# Designing a minibinder against an Immunity 22 family protein

A tyrosine in a loop, with glutamates and aspartates nearby, marked the binding site on this Immunity 22 family protein from Bacillota.

Target sequence: MEKEGVVSLWLGNMESEDFLEDYFSIKYTDDGDSIPSPFIKDFHICMYDIDEDFIEKEFYLKRSDNLEALLTGCSYEEVVIPQMKRFASNTLEMKYNTIIMIYNYEYSGEITNKNENLYEMKYIGAVSYK

Starting binder, 93 residues: MIEIEEDGMRLRVTKIRVRRDEEGNINARVTALVEAEDDDGRMVKFRATIYYFVTPSGRRYVKIRSPVPLKEQIRRDLLRLAEAAVEAYLAAQ

Backbone model:
Amino acid sequence: MEKEGVVSLWLGNMESEDFLEDYFSIKYTDDGDSIPSPFIKDFHICMYDIDEDFIEKEFYLKRSDNLEALLTGCSYEEVVIPQMKRFASNTLEMKYNTIIMIYNYEYSGEITNKNENLYEMKYIGAVSYK
Amino acid sequence: MIEIEEDGMRLRVTKIRVRRDEEGNINARVTALVEAEDDDGRMVKFRATIYYFVTPSGRRYVKIRSPVPLKEQIRRDLLRLAEAAVEAYLAAQ
């Protein structure tokens, strides 16, 4: 659901930064119809509810279980980091090398985890950034 | 460090990635930290990503992604910042 002032967070593990870029790639059929990105397909997201301009994503060479370390440098970090730490523990149950944040969007889908051979993703939650 | 600072605004490059594809196009992604006033006059700190693409013939395409609408002056300054960062990166190769 589009929701101004809210940011939704996913954490994951991916092989490379190039894999992360491909994870968000939109392809087209011969008829010109868009094929949703793997991310959109994995989490059953309605593309009309998000704005691609509001997607922030980052890949780290080293995995970390420290939430603040993973989120450092994100937009509105002085609000987002404390809010996410209160919502989830600063010490995560596993280490991640990938973050995905969608601003002005509240994810309410049923799918919270994706585990595949080459990557994994977990929906963490949504907080206010304003 | 490449940076622009003006009244009520500060832009700083935090990350740059430049690749040349098989067709000879330059593909660059510049991440910048923006400190500026929002529409309510409140100082905010957010991240903007500038996608900068140059064909072998020299045609340039730019897309800026940001979690908030950008005032035109901030947009122009982000373009200048990205061009300077890519130029500096390429000169260092």

All structures and changes in binding described here were computed, not measured. Each trial made one substitution in the parent sequence, the best binder up to that point.

## Trial 1: P67->E

The binder's loop residue P67 lay against target Y103, and its backbone hydrogen-bonded to target N104. Owing to P67->E, the complex was predicted to weaken. No reliable binding arrangement emerged, perhaps because a carboxylate suited neither the aromatic contact nor its acidic surroundings.

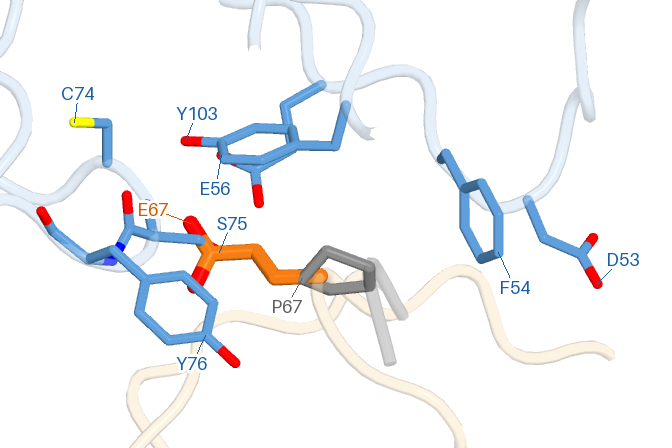
P67->E is overlaid on the parent's pose near target F54 and Y103, with the old side chain gray, the new one orange and the target blue. Each close-up shows one of several predicted models, with close polar atoms joined by dashes; some don't hold up in repeat predictions, and the text doesn't count them.

## Trial 2: R47->S

In binder strand 4, R47 rested on target E56, formed a salt bridge with E58 and hydrogen-bonded to the K57 backbone; its own backbone bonded to S75. R47->S was likely a setback. The binder's placement became uncertain, plausibly because serine lacked arginine's reach and charge.

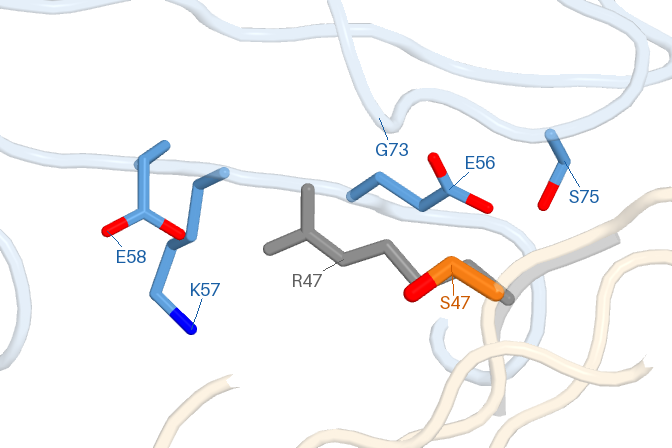
R47->S is shown with target E56, K57 and E58.

## Trial 3: K15->V

In binder strand 2, K15 formed salt bridges with target E17 and E58. The predicted affinity for K15->V was compromised. No dependable complex was obtained, and a short, neutral valine presumably could not link the glutamates.

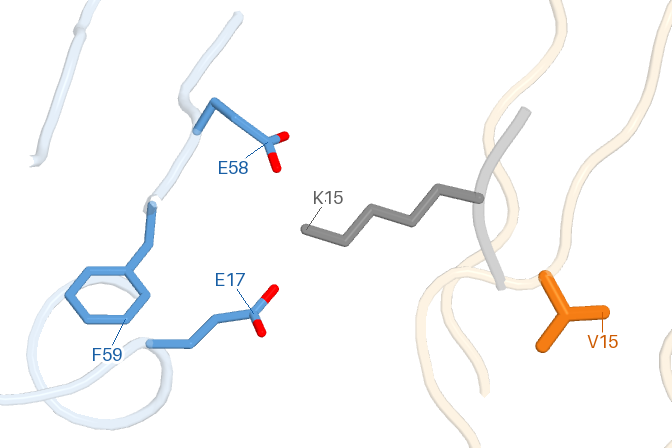
K15->V is overlaid on the parent's pose beside target E17, E58 and F59.

## Trial 4: R47->G

This substitution removed the binder side chain that reached target E56, K57 and E58. With R47->G, the modelled complex weakened. Its geometry was unresolved; besides forfeiting those contacts, glycine may have loosened the strand.

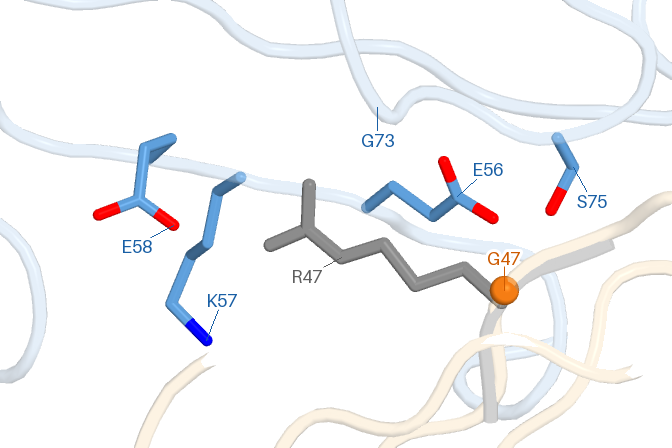
R47->G is shown with target E56, E58 and S75.

## Trial 5: K63->R

In binder strand 5, K63 formed a salt bridge with target D53. K63->R was likely a wash and was not retained. Arginine made the same bridge, suggesting that either positive side chain would serve.

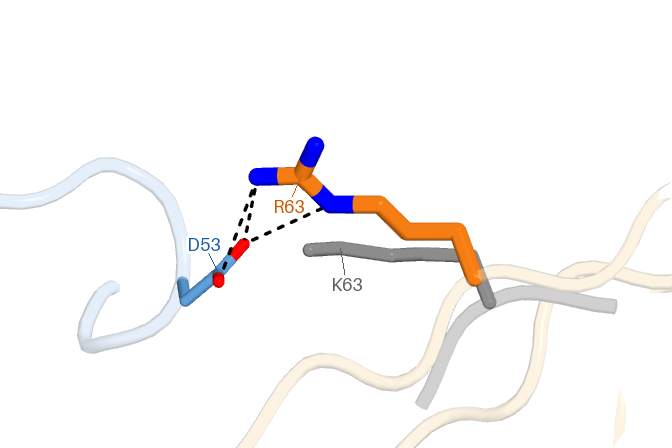
K63->R is shown beside target D53.

## Trial 6: K63->F

An aromatic ring next replaced the binder lysine paired with target D53. The computed affinity for K63->F fell. The binder found no convincing position, which, alongside the arginine result, pointed to a need for positive charge.

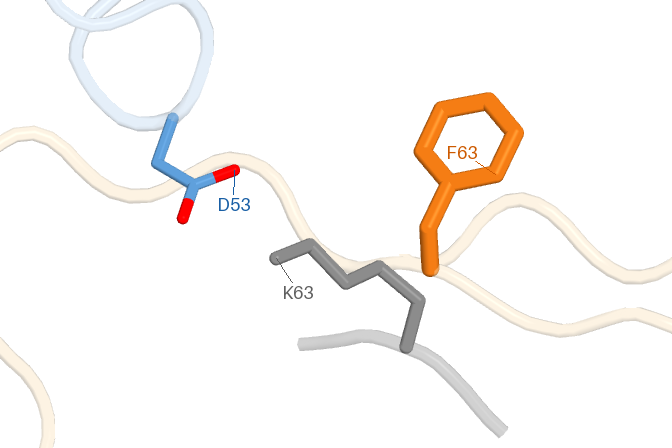
K63->F is shown beside target D53.

## Trial 7: R47->T

Threonine, a good strand former, replaced the binder arginine lying across target E56 to E58. Owing to R47->T, the complex was expected to weaken. No trustworthy model resulted, so suiting the strand apparently could not compensate for lost side-chain contacts.

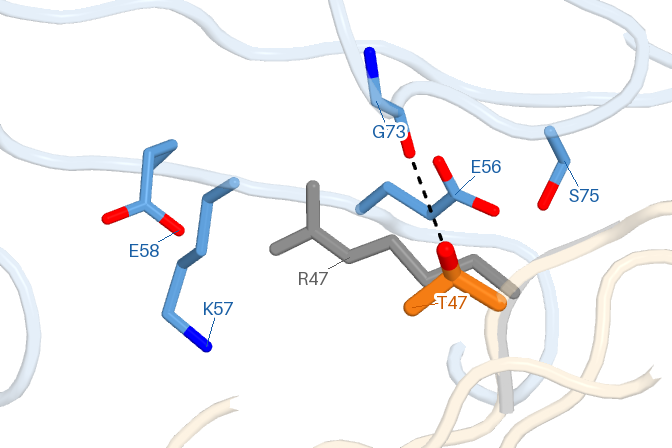
R47->T is shown with target E56, K57 and E58.

## Trial 8: F46->D

In binder strand 4, F46 packed against target S75 and Y76. F46->D was a predicted step backward. The interface could not be modelled with confidence, probably because aspartate removed nonpolar surface and brought negative charge to an acidic site.

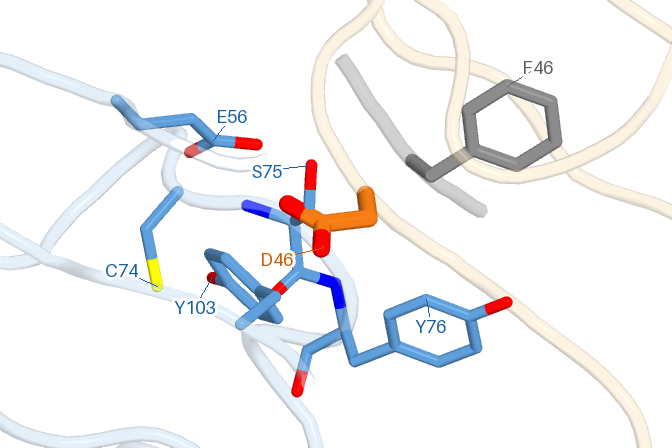
F46->D is overlaid on the parent's pose near target S75 and Y76.

## Trial 9: K45->L

Binder K45 made a backbone-to-backbone hydrogen bond with target Y76 and a salt bridge with E77. The predicted affinity for K45->L declined, and the docking was uncertain. Leucine could in principle keep the backbone bond, making the lost charge the likelier cause.

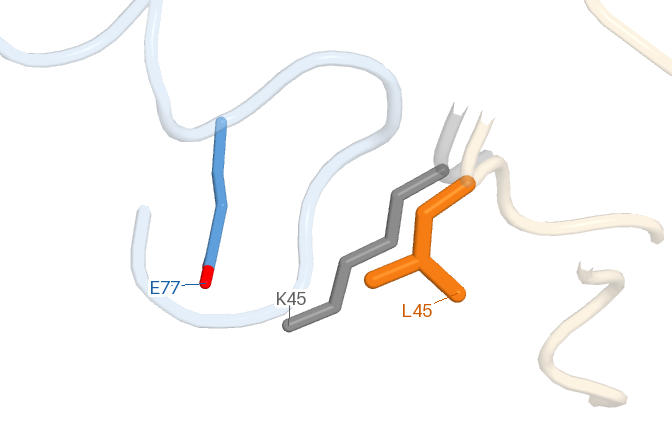
K45->L is shown beside target E77.

## Trial 10: V44->Y

In the same binder strand, V44 leaned on target Y76. With V44->Y, the computed complex weakened. No well-defined arrangement appeared; the bulky ring may have crowded the target's tyrosine.

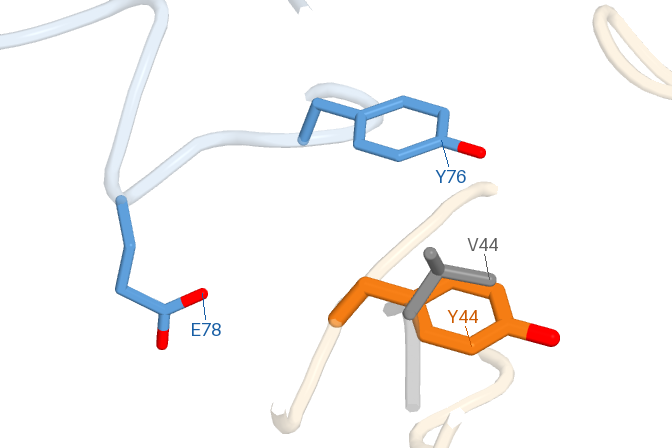
V44->Y is shown with target Y76 and E78.

## Trial 11: V44->K

A flexible lysine then replaced the binder valine against target Y76. V44->K likely made little difference and was set aside. Lysine only grazed Y76, while binder R65 no longer sat near the like-charged target K57. Close packing at position 44 therefore seemed dispensable.

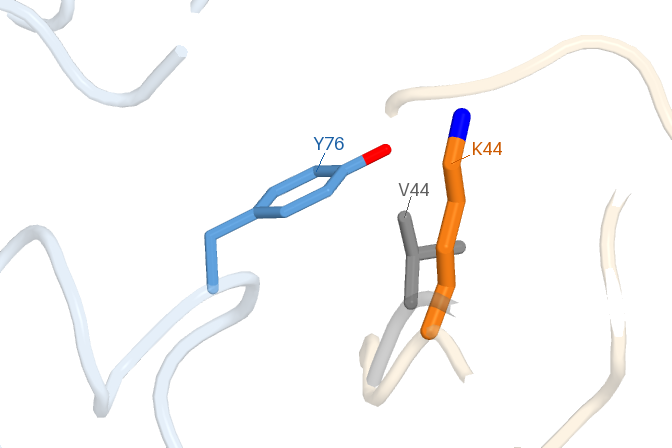
V44->K is shown beside target Y76.

## Trial 12: R47->A

Alanine cut back the binder arginine that contacted target E56, K57 and E58. The expected affinity for R47->A was reduced. Again no credible placement emerged, suggesting that glycine's flexibility had not been the whole explanation in trial 4.

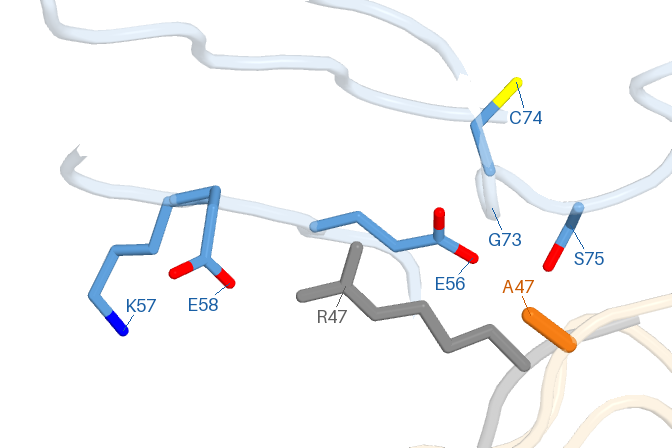
R47->A is shown with target E56, E58 and S75.

## Trial 13: R47->E

This substitution reversed the binder's charge opposite target E56 and E58. Owing to R47->E, the complex was predicted to lose strength. The binding mode was undetermined, consistent with repulsion adding to the loss of arginine's contacts.

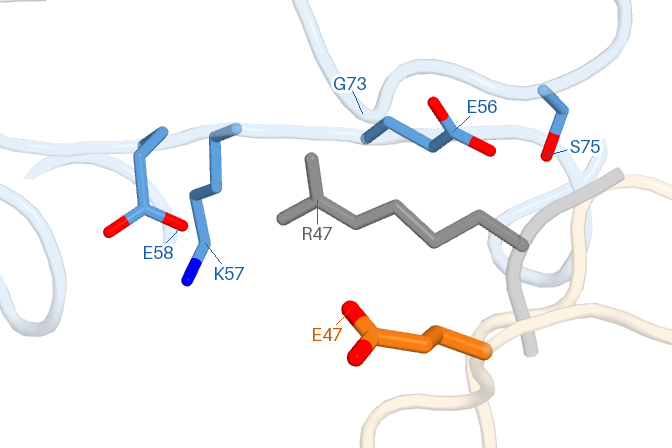
R47->E is shown with target E56, K57 and E58.

## Trial 14: L33->Q

In binder strand 3, L33 had no persistent contact with the target. L33->Q was likely an improvement and entered the parent sequence. Glutamine brushed target G73 and E77. Binder K15 gained a hydrogen bond to the target F59 backbone, while binder R47 lost its bridge to E58. A polar amide may have suited this acidic edge better than leucine.

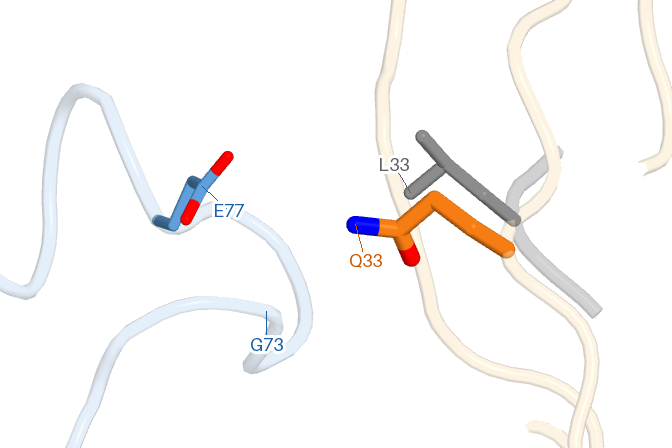
L33->Q is shown with target G73 and E77.

## Trial 15: K15->R

Binder K15 now bridged target E17 and E58 and bonded to the F59 backbone. The predicted affinity for K15->R was compromised. Arginine packed on E58 and kept the E58 and F59 bonds, and binder R47 regained its E58 bridge, but the link to E17 disappeared. Together with the valine result, this suggested that engaging both glutamates mattered.

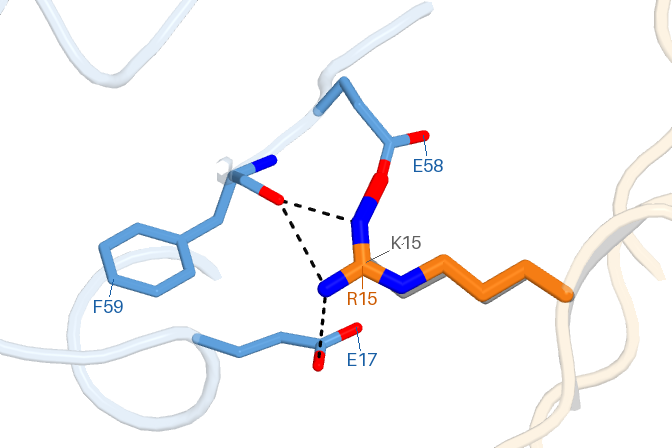
K15->R is shown with target E17, E58 and F59.

## Trial 16: R47->Y

In this parent sequence, binder R47 rested on target E56 and bonded to the G73 backbone, while its own backbone bonded to S75. Owing to R47->Y, the modelled complex weakened greatly. Tyrosine kept the S75 bond but shifted onto G73 and C74. Binder K15 lost its bond to target F59, and added contacts from binder K45, F46 and P67 did not compensate. As with the smaller replacements, arginine's combination of reach and charge appeared to be missed.

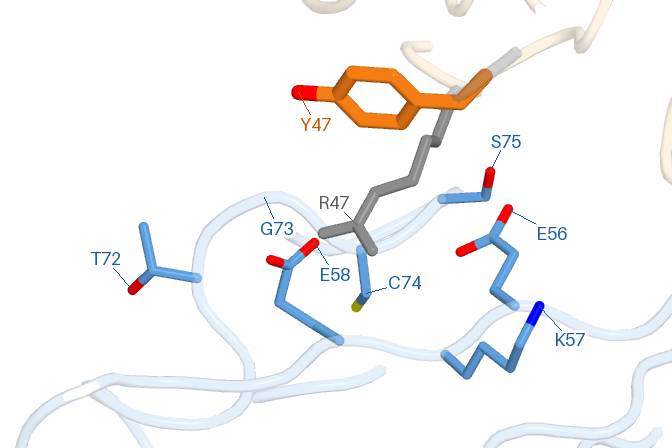
R47->Y is shown with target E56, G73, C74 and S75.

## Trial 17: F53->I

In binder strand 4, F53 made no lasting target contact. F53->I was likely a large improvement and joined Q33 in the parent sequence. Isoleucine also stayed clear of the target. Elsewhere, binder Q33 hydrogen-bonded to target E77, and binder R47 left G73 to recover its K57 and E58 bonds. Binder K15 lost its bond to target F59, and binder P67 left target Y103. The β-branched residue may have steadied the binder's sheet, but the contacts alone did not explain so large a gain.

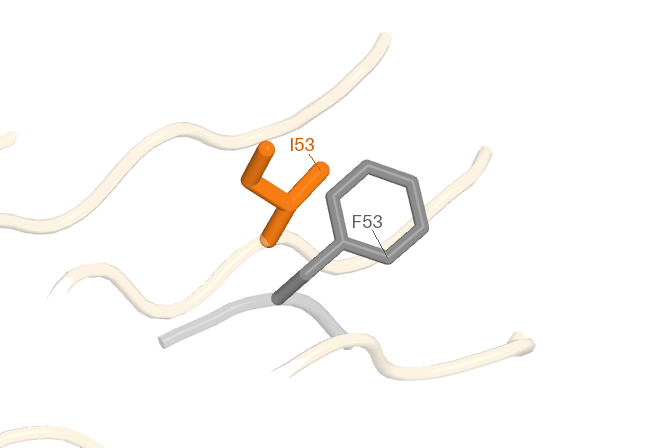
F53->I is shown with no target residue close enough to be drawn.

## Trial 18: P67->V

Binder P67 now lay against target F54. The predicted affinity for P67->V improved, and the substitution was kept. Valine packed on both F54 and Y103, and binder D38 gained a hydrogen bond to target Y76, although binder R65 again approached target K57. Unlike glutamate, valine offered a nonpolar surface that probably suited the aromatic rings.

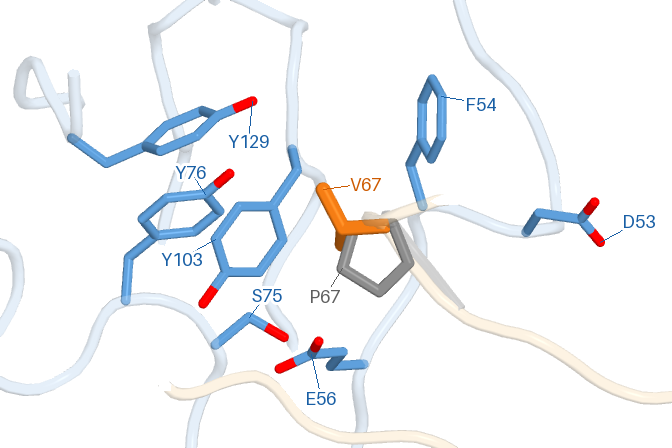
P67->V is shown with target F54, Y76 and Y103.

## What the predictions favored

The best design combined L33->Q, F53->I and P67->V. It had a confidently modelled interface and was predicted to bind far better than the starting binder.

Final sequence: MIEIEEDGMRLRVTKIRVRRDEEGNINARVTAQVEAEDDDGRMVKFRATIYYIVTPSGRRYVKIRSVVPLKEQIRRDLLRLAEAAVEAYLAAQ

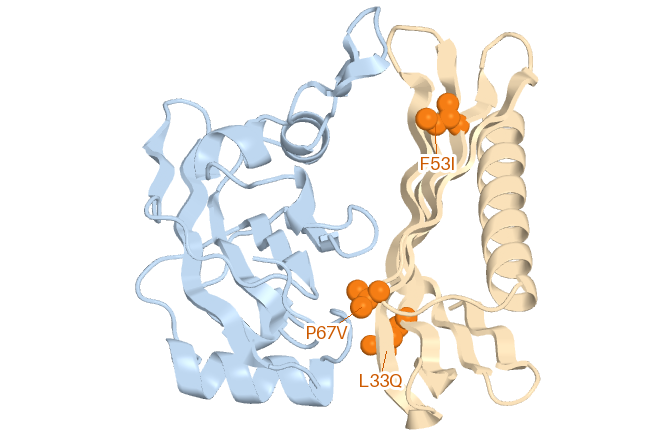
The final complex is shown with the target pale blue, the binder pale orange and the substituted side chains as orange spheres.

The predictions favored positive side chains facing the target's acids: arginine at binder position 47 for E56 to E58, lysine at 15 for E17 and E58, lysine at 45 for E77 and E78, and lysine or arginine at 63 for D53. Binder R17, R19, R29 and R65 also formed salt bridges but were never varied.

Around backbone bonds to target S75 and Y76, the models favored nonpolar packing, with phenylalanine at binder position 46 and valine at 67 against target F54 and Y103. They also preferred glutamine at 33 near target E77, and isoleucine at 53, away from the interface. The changes to avoid, by these predictions, were replacing binder R47 or K15, removing the charge at 45 or 63, introducing an acid at 46 or 67, and placing a bulky ring at 44.